Side-chain replacements in a minibinder against Brachyspira CheX

An isoleucine on an exposed strand of the Brachyspira chemotaxis protein CheX meets the starting 63-residue minibinder in two ways: its backbone pairs with a binder strand, and its side chain lies against a binder helix. All structures are generated by a model, and effects on binding are predicted by scoring them, not measured.

Target sequence: MFDLDVVNAFSKGTVVILKSYFNSNVGKGSIKIHRNANHVGGVIVFIGINGDLSGRLMFNMSKATAFKLASALNMESITVIDDMFISTIKEFVNMVAGSAINELSTKHIDLDMTPPAILMSDQLSMLERENDQILSICYKTELGEIFMNLIIFNQTPS

Starting binder: MSIREIKELAEKLFKALGVSADFDFSDENGDSVDIEVEVDFDDDEQVEDSIRILIKVLEELFS

Computed backbone of the complex, before any changes:
């Protein structure tokens, strides 16, 4: 089940990183709870979350938005999918997760993350386990819409 | 609480918060609930309070 401090740390971490490192403000957006995050396309980047809880953090955006994201951090036009593009998109999720994990550590919630993975497709369907709840946040940014999906796995008592 | 009662309570809470919410209770057994709220990320308190309500609703539905 979702913890308020955990969700808030990732949500605010995304806003802070976009503003501080990607020179992009976030205004309006939406927050959704659902069971099946099915329709993804463009660029997907994700990490595993482990420690006091287990889960997955996933960002999804169009290729156009991803190019803008990469260009913003590098302060130059990135127009091809190359090592710099991939590294920037991976660094984005590392920055967000690092911000959230640091915040949660001050609240005595100790988490770790896996290395990020990136997928790119025009059409991709993601299937989650039926019992897992998905919290999705759509950030309407100057770079385009960025979707954050947070999944907390049901924990087995030790 | 019934799913209808949970929805009515959530609607009251989001209305009091000034947040637009959309609920989809489409399963006839009430097992499928999608909740989406519109927020202003310039208002940290509104965002945090919206998340708090959503988590509470989820806890009532699936606890």
């Amino acid at each position: 089940m979702f913890d308020l401090d955990v969700v808030n740390a990732f949500s605010k971490g995304t806003v802070v990183i976009l503003k501080s490192y990607f020179n992009s403000n976030v205004g309006k957006g939406s927050i959704k709870i659902h069971r099946n995050a099915n329709h993804v396309g463009g660029v997907i980047v994700f990490i595993g979350i482990n420690g006091d809880l287990s889960g997955r953090l996933m960002f999804n955006m169009s290729k156009a938005t991803a190019f803008k994201l990469a260009s913003a951090l590098n302060m130059e036009s990135i127009t091809v999918i190359d090592d710099m593009f991939i590294s920037t998109i991976k660094e984005f999720v590392n920055m967000v997760a690092g911000s959230a994990i640091n915040e949660l550590s001050t609240k005595h919630i100790d988490l770790d993350m896996t290395p990020p993975a990136i997928l790119m497709s025009d059409q991709l369907s993601m299937l989650e386990r039926e019992n897992d709840q998905i919290l999705s946040i759509c950030y309407k940014t100057e770079l385009g819409e960025i979707f954050m999906n947070l999944i907390i796995f049901n924990q087995t008592p030790s | 609480m019934s799913i209808r009662e949970i929805k009515e309570l959530a609607e009251k809470l989001f209305k009091a918060l000034g947040v637009s919410a959309d609920f989809d209770f489409s399963d006839e057994n009430g097992d499928s609930v999608d909740i989406e709220v519109e927020v202003d990320f310039d208002d940290d308190e509104q965002v945090e309070d919206s998340i708090r309500i959503l988590i509470k609703v989820l806890e009532e539905l699936f606890s």

That isoleucine is target I31. On the binder's second strand, I35, V37 and V39 form backbone hydrogen bonds with target I33, I31 and G29, respectively. Binder F41, in the following loop, sits among target V15, V26, I137 and Y139. The binder's second helix lays I51, L54, I55 and L58 across a nonpolar surface formed by target M1, F2, L4, V7, I31 and I33. Each step makes replacements in the binder and is compared with the baseline, the best design up to that point.

The first step, D42S/L54N/I55M/L58I, scores far below the starting design. N54 loses target I31, and I58 keeps target I33 but gives up M1, F2 and Q133. M55 and S42 behave much like their predecessors. Binder I35 also loses its backbone bond, so thinner nonpolar cover from the helix may unsettle the strand pairing. The baseline stays.

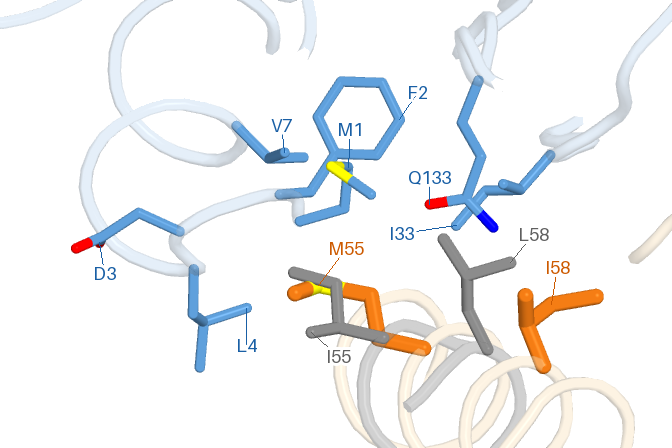
Binder I55M and L58I near target M1, F2, L4 and I33, with old side chains in gray, new ones in orange and target residues in blue. In every panel, a dashed line is a polar contact in that particular model; the description keeps to bonds found in a majority of the models.

V33E/D34E scores about level with the baseline and is not kept. In this binder loop, E33 only grazes the target, as the valine did, while the longer E34 holds on to target K32 and adds H34. The loop seems tolerant of these acidic side chains.

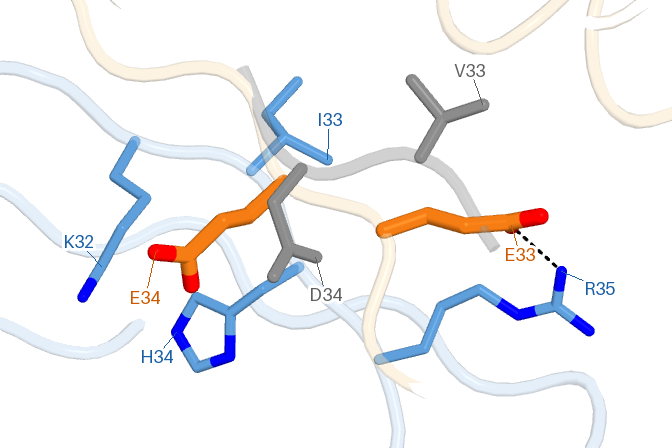
Binder D34E and V33E beside target K32, I33, H34 and R35.

S32N/F62L comes out ahead in the prediction and becomes the baseline. Binder position 32 has no lasting target contact before or after. At the end of the second helix, F62 lay against target R35 and Q133, whereas L62 meets M1. Leucine may suit that nonpolar partner, although the two replacements are not tested separately.

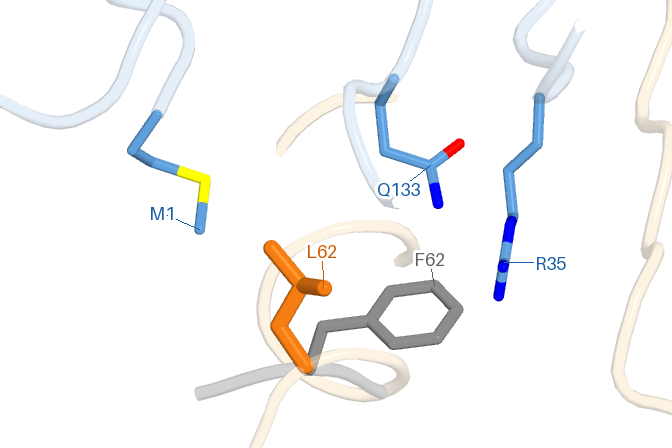
Binder F62L with target M1, R35 and Q133.

G30L/V33I/E38D/D44E is predicted to strengthen binding and is carried forward. Binder L30 now brushes target R35, and binder I33 extends its light contact to R35 and Q133. D38 and E44 remain marginal, while binder D34 and E48 lose packing against target K32 and L4, respectively. These contacts do not explain the gain.

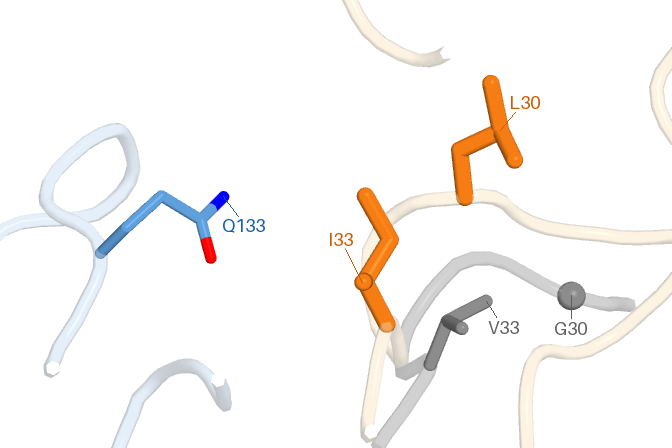
Binder V33I and G30L, shown with target Q133.

With R52K/L58F/E59K, the design falls behind in the prediction and is set aside. K52 and K59 keep their partners, target L4 and M1. F58, however, trades target M1 and F2 for H34 and R35. The ring may fit poorly where leucine bridged the target's N-terminus and strand. A new salt bridge from binder E48 to target K12 does not make up the deficit.

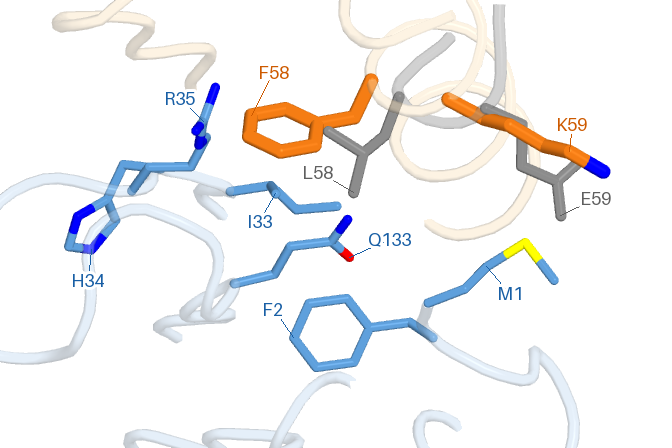
Binder L58F and E59K among target M1, F2, I33, H34, R35 and Q133.

D40G/E48A/E59H scores far below the baseline, which stands. G40 loses a slight contact with target K28, and A48 scarcely reaches N8, against which the glutamate rested. H59 still meets target M1, but binder L58 loses it, and V37 loses side-chain contact with target I31. Removing acids near target lysines and putting flexible glycine in the strand could both contribute.

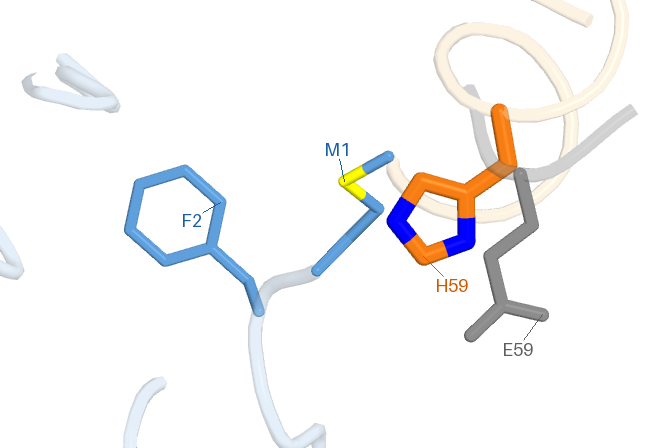
Binder E59H next to target M1 and F2.

L30Q/D34E/I35R/L54F is predicted to weaken binding greatly and is discarded. The model cannot place this binder reliably, so its new contacts are unknown. In the baseline, D34 forms a salt bridge with target K32, I35 pairs with target I33, and L54 covers target I31 and I33. D34E was tolerated earlier, which makes a charge at 35 or a ring at 54 the likelier problem.

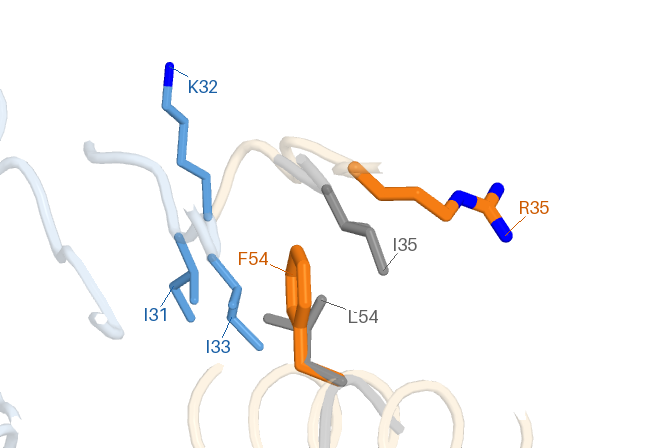
Binder L54F and I35R, shown with target I31, K32 and I33.

D34L/F41I/I51F/E59P comes out behind in the prediction and is not retained. I41 keeps the backbone bond to target G27 but no longer reaches V15, K28 or I137. The larger F51 leaves target L4 and spreads to N8, S11, L135 and I137. L34 cannot form the salt bridge with target K32, and P59, a poor helix residue, loses M1. Binder I35 also loses its backbone bond, so the wider reach at 51 accompanies losses across the interface.

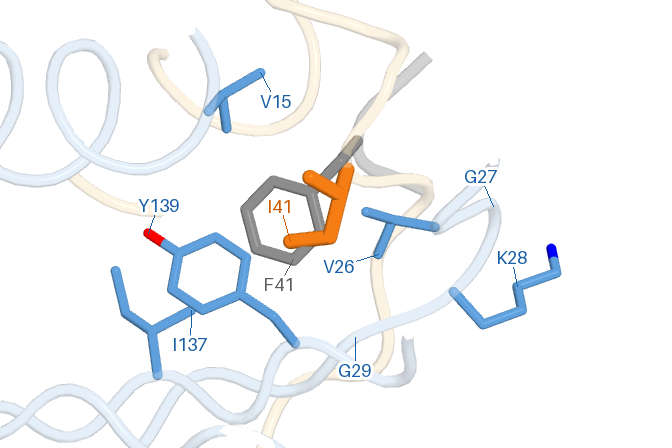
Binder F41I among target V15, V26, G27, K28, G29, I137 and Y139.

L30F/I35G/F41Y/L58K scores far lower than the baseline and is dropped. Y41 keeps most of the phenylalanine's contacts and adds a hydrogen bond to target S11. G35, however, loses the backbone bond to target I33, K58 loses F2, and F30 has no stable contact. Binder D34 also loses its salt bridge. A loosened strand and a charge on the nonpolar helix face are plausible causes; the tyrosine's own effect is unresolved.

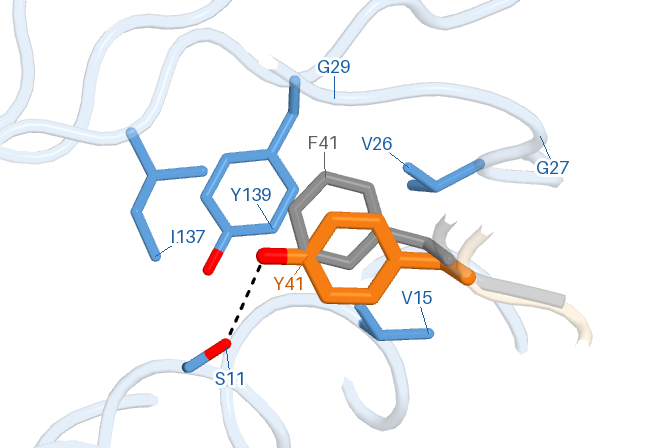
Binder F41Y with target S11, V15, V26, I137 and Y139.

For L30R/D31G/E44L/R52Y, the prediction is weaker binding, and the baseline holds. Binder D31 had a salt bridge with target R35, whereas G31 offers only a backbone hydrogen bond, and R30 brings a like charge nearby. L44 loses a faint contact with target K12, while Y52 still meets L4. A poorer charge match with the target's basic residues may explain the decline.

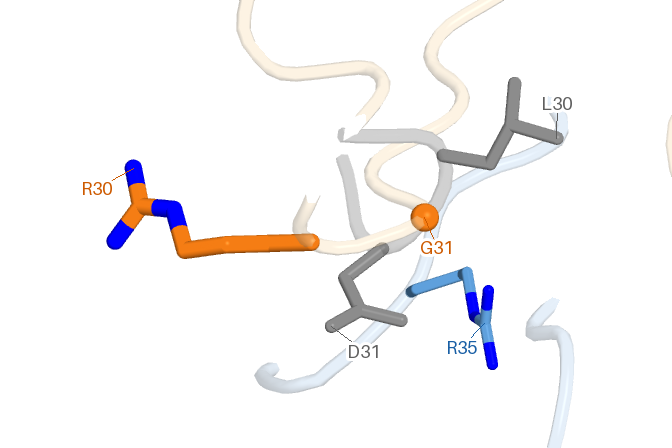
Binder D31G and L30R beside target R35.

V39H/D42N/L58V falls far behind in the prediction and is not adopted. H39 loses both the backbone bond to target G29 and the contact with I31. The shorter V58 retains only target I33, as isoleucine did there. N42 gains a hydrogen bond to target K19, apparently too little to offset losses on both strand and helix.

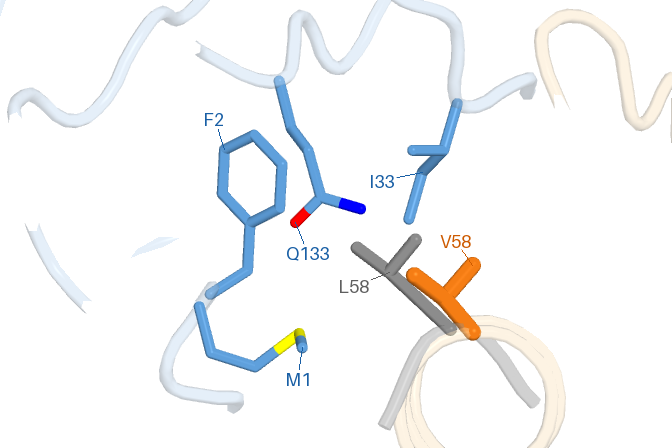
Binder L58V with target M1, F2, I33 and Q133.

I33M/V39M/F41Y/E59L scores far below the baseline and is also left behind. No dependable binding arrangement emerges, so new contacts cannot be read. Y41 was compatible with a placed complex earlier, whereas both replacements of binder V39 accompany large losses. This suggests, without isolating it, a need for compact valine beside target G29 and I31.

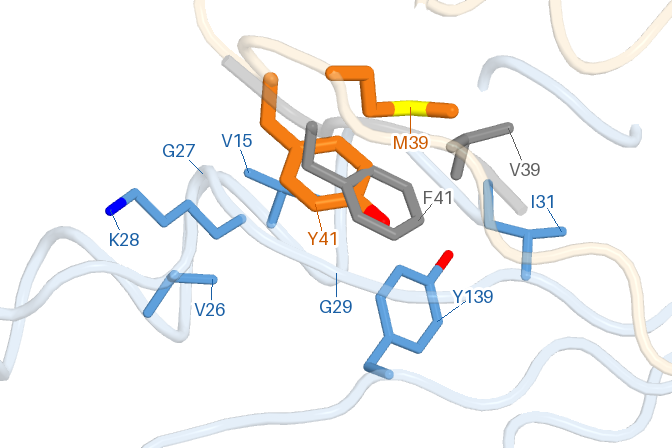
Binder F41Y and V39M, shown with target V15, V26, G29, I31 and Y139.

R4K/L13Q/R52Q/V57T scores above the baseline and replaces it. Binder positions 4, 13 and 57 make no persistent target contact, and Q52 rests on target L4 as the arginine did. Binder E48 gains the salt bridge to target K12, but that bridge also appears in several lower-scoring designs. The contacts leave the improvement largely unexplained.

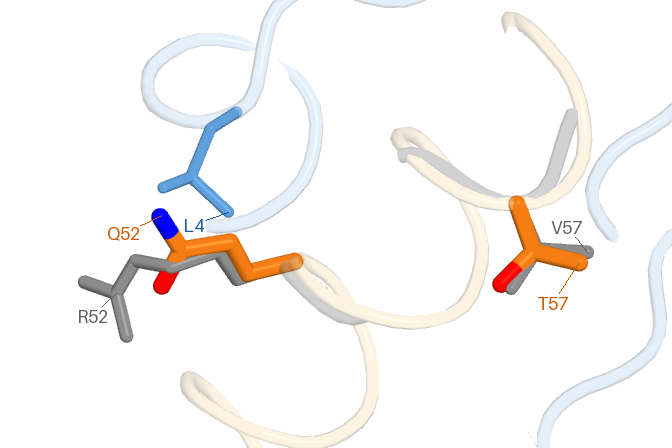
Binder R52Q and V57T, shown with target L4.

I35L/E36V/D42Y/L54Y is predicted to weaken binding sharply and is not kept. L35 preserves strand pairing and adds side-chain contact with target I33, and Y42 lies against target K19, V26 and G27. However, V36 loses the hydrogen bond to target S30, and Y54 leaves I31 for H34, R35 and L135. Binder V37 loses packing on target I31, F41 loses V15, and D40 loses its salt bridge to K28. The added rings may displace the binder from its central contacts.

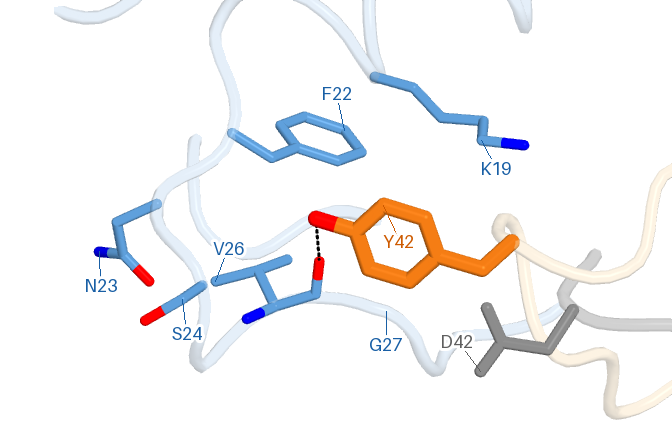
Binder D42Y near target K19, F22, V26 and G27.

E36I/V37L/E48Q/L58G comes out far behind in the prediction, leaving the baseline in place. I36 loses target S30, and L37 keeps its backbone bond to target I31 without the side-chain contact. Neutral Q48 still meets target N8 but gives up the salt bridge to K12. G58, lacking a side chain, abandons target M1, F2 and I33. Polar and nonpolar losses probably add together.

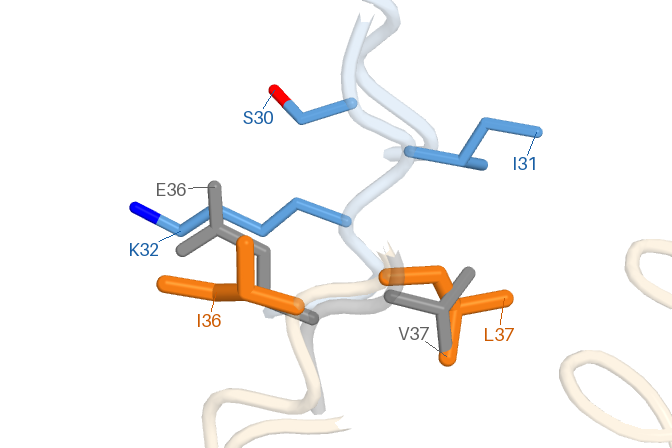
Binder E36I and V37L opposite target S30, I31 and K32.

E11R/A16E/K56Q comes out ahead in the prediction and becomes the baseline. Binder positions 11 and 16 lie in the first helix and 56 in the second, and none holds a target contact before or after. The benefit is presumably indirect, perhaps through the binder's fold or overall charge.

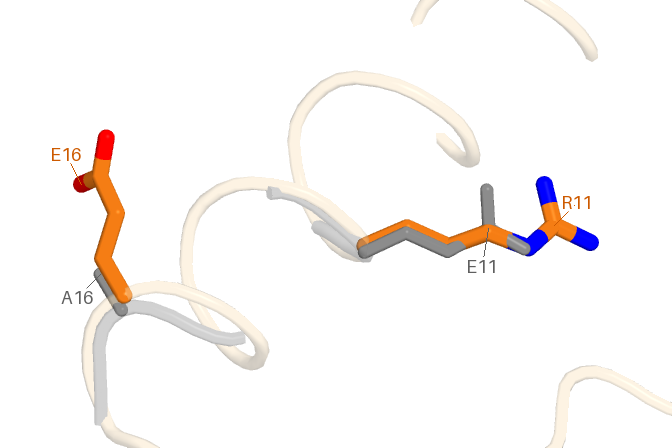
Binder E11R and A16E, with no target residue near enough to draw.

V37L/D38W/D40E/F41Q scores far below the baseline and is not taken up. Polar Q41 makes hydrogen bonds to the backbone of target C138 and K140 but loses V15, I137 and the bond to G27. E40 touches target K28 without the salt bridge, and W38 remains peripheral. L37 keeps target I31 this time, although binder L54 loses it. The new polar bonds seem a poor exchange for an aromatic ring in a nonpolar pocket.

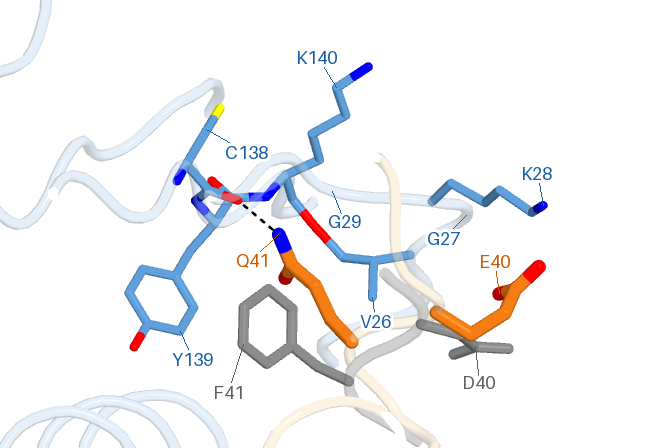
Binder F41Q and D40E with target V26, G27, K28, C138, Y139 and K140.

The best design overall combines S32N/F62L, G30L/V33I/E38D/D44E, R4K/L13Q/R52Q/V57T and E11R/A16E/K56Q. It scores far above the start, and its modelled interface is confident.

Final binder: MSIKEIKELARKQFKELGVSADFDFSDENLDNIDIEVDVDFDDEEQVEDSIQILIQTLEELLS

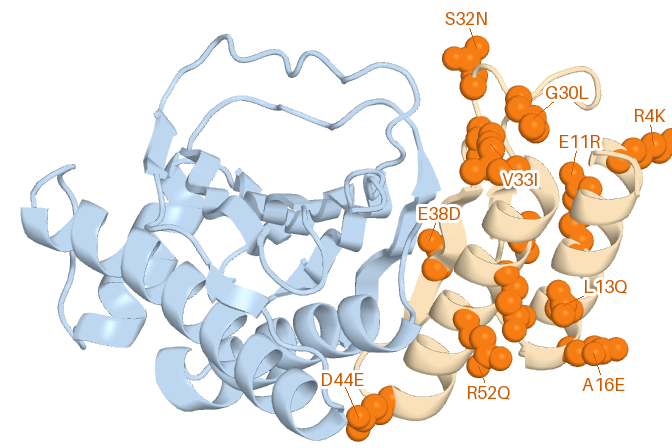
The whole final complex, with the target in pale blue, the binder in pale orange and side chains that differ from the start as orange spheres.

Because replacements come in groups, preferences at single positions are inferences. The predictions favor a binder strand paired with target G29, I31 and I33, using β-branched I35, V37 and V39, followed by F41 in the pocket lined by target V15, V26, I137 and Y139. They also favor aliphatic I51, L54, I55 and L58 over the target's nonpolar surface, with leucine at 58 spanning target M1, F2 and I33. Around this center they favor acids: binder D34 facing target K32, E36 facing S30, D40 facing K28, and E44 and E48 facing K12, with D31 near R35.

The predicted gains come from the rim and from positions away from the target, with the center left intact. The predictions argue against glycine in the pairing strand, larger residues at binder 37 and 39, aliphatic or polar substitutes for the ring at 41, and aromatic, polar or shortened side chains at 54 and 58, even in designs that gain contacts elsewhere.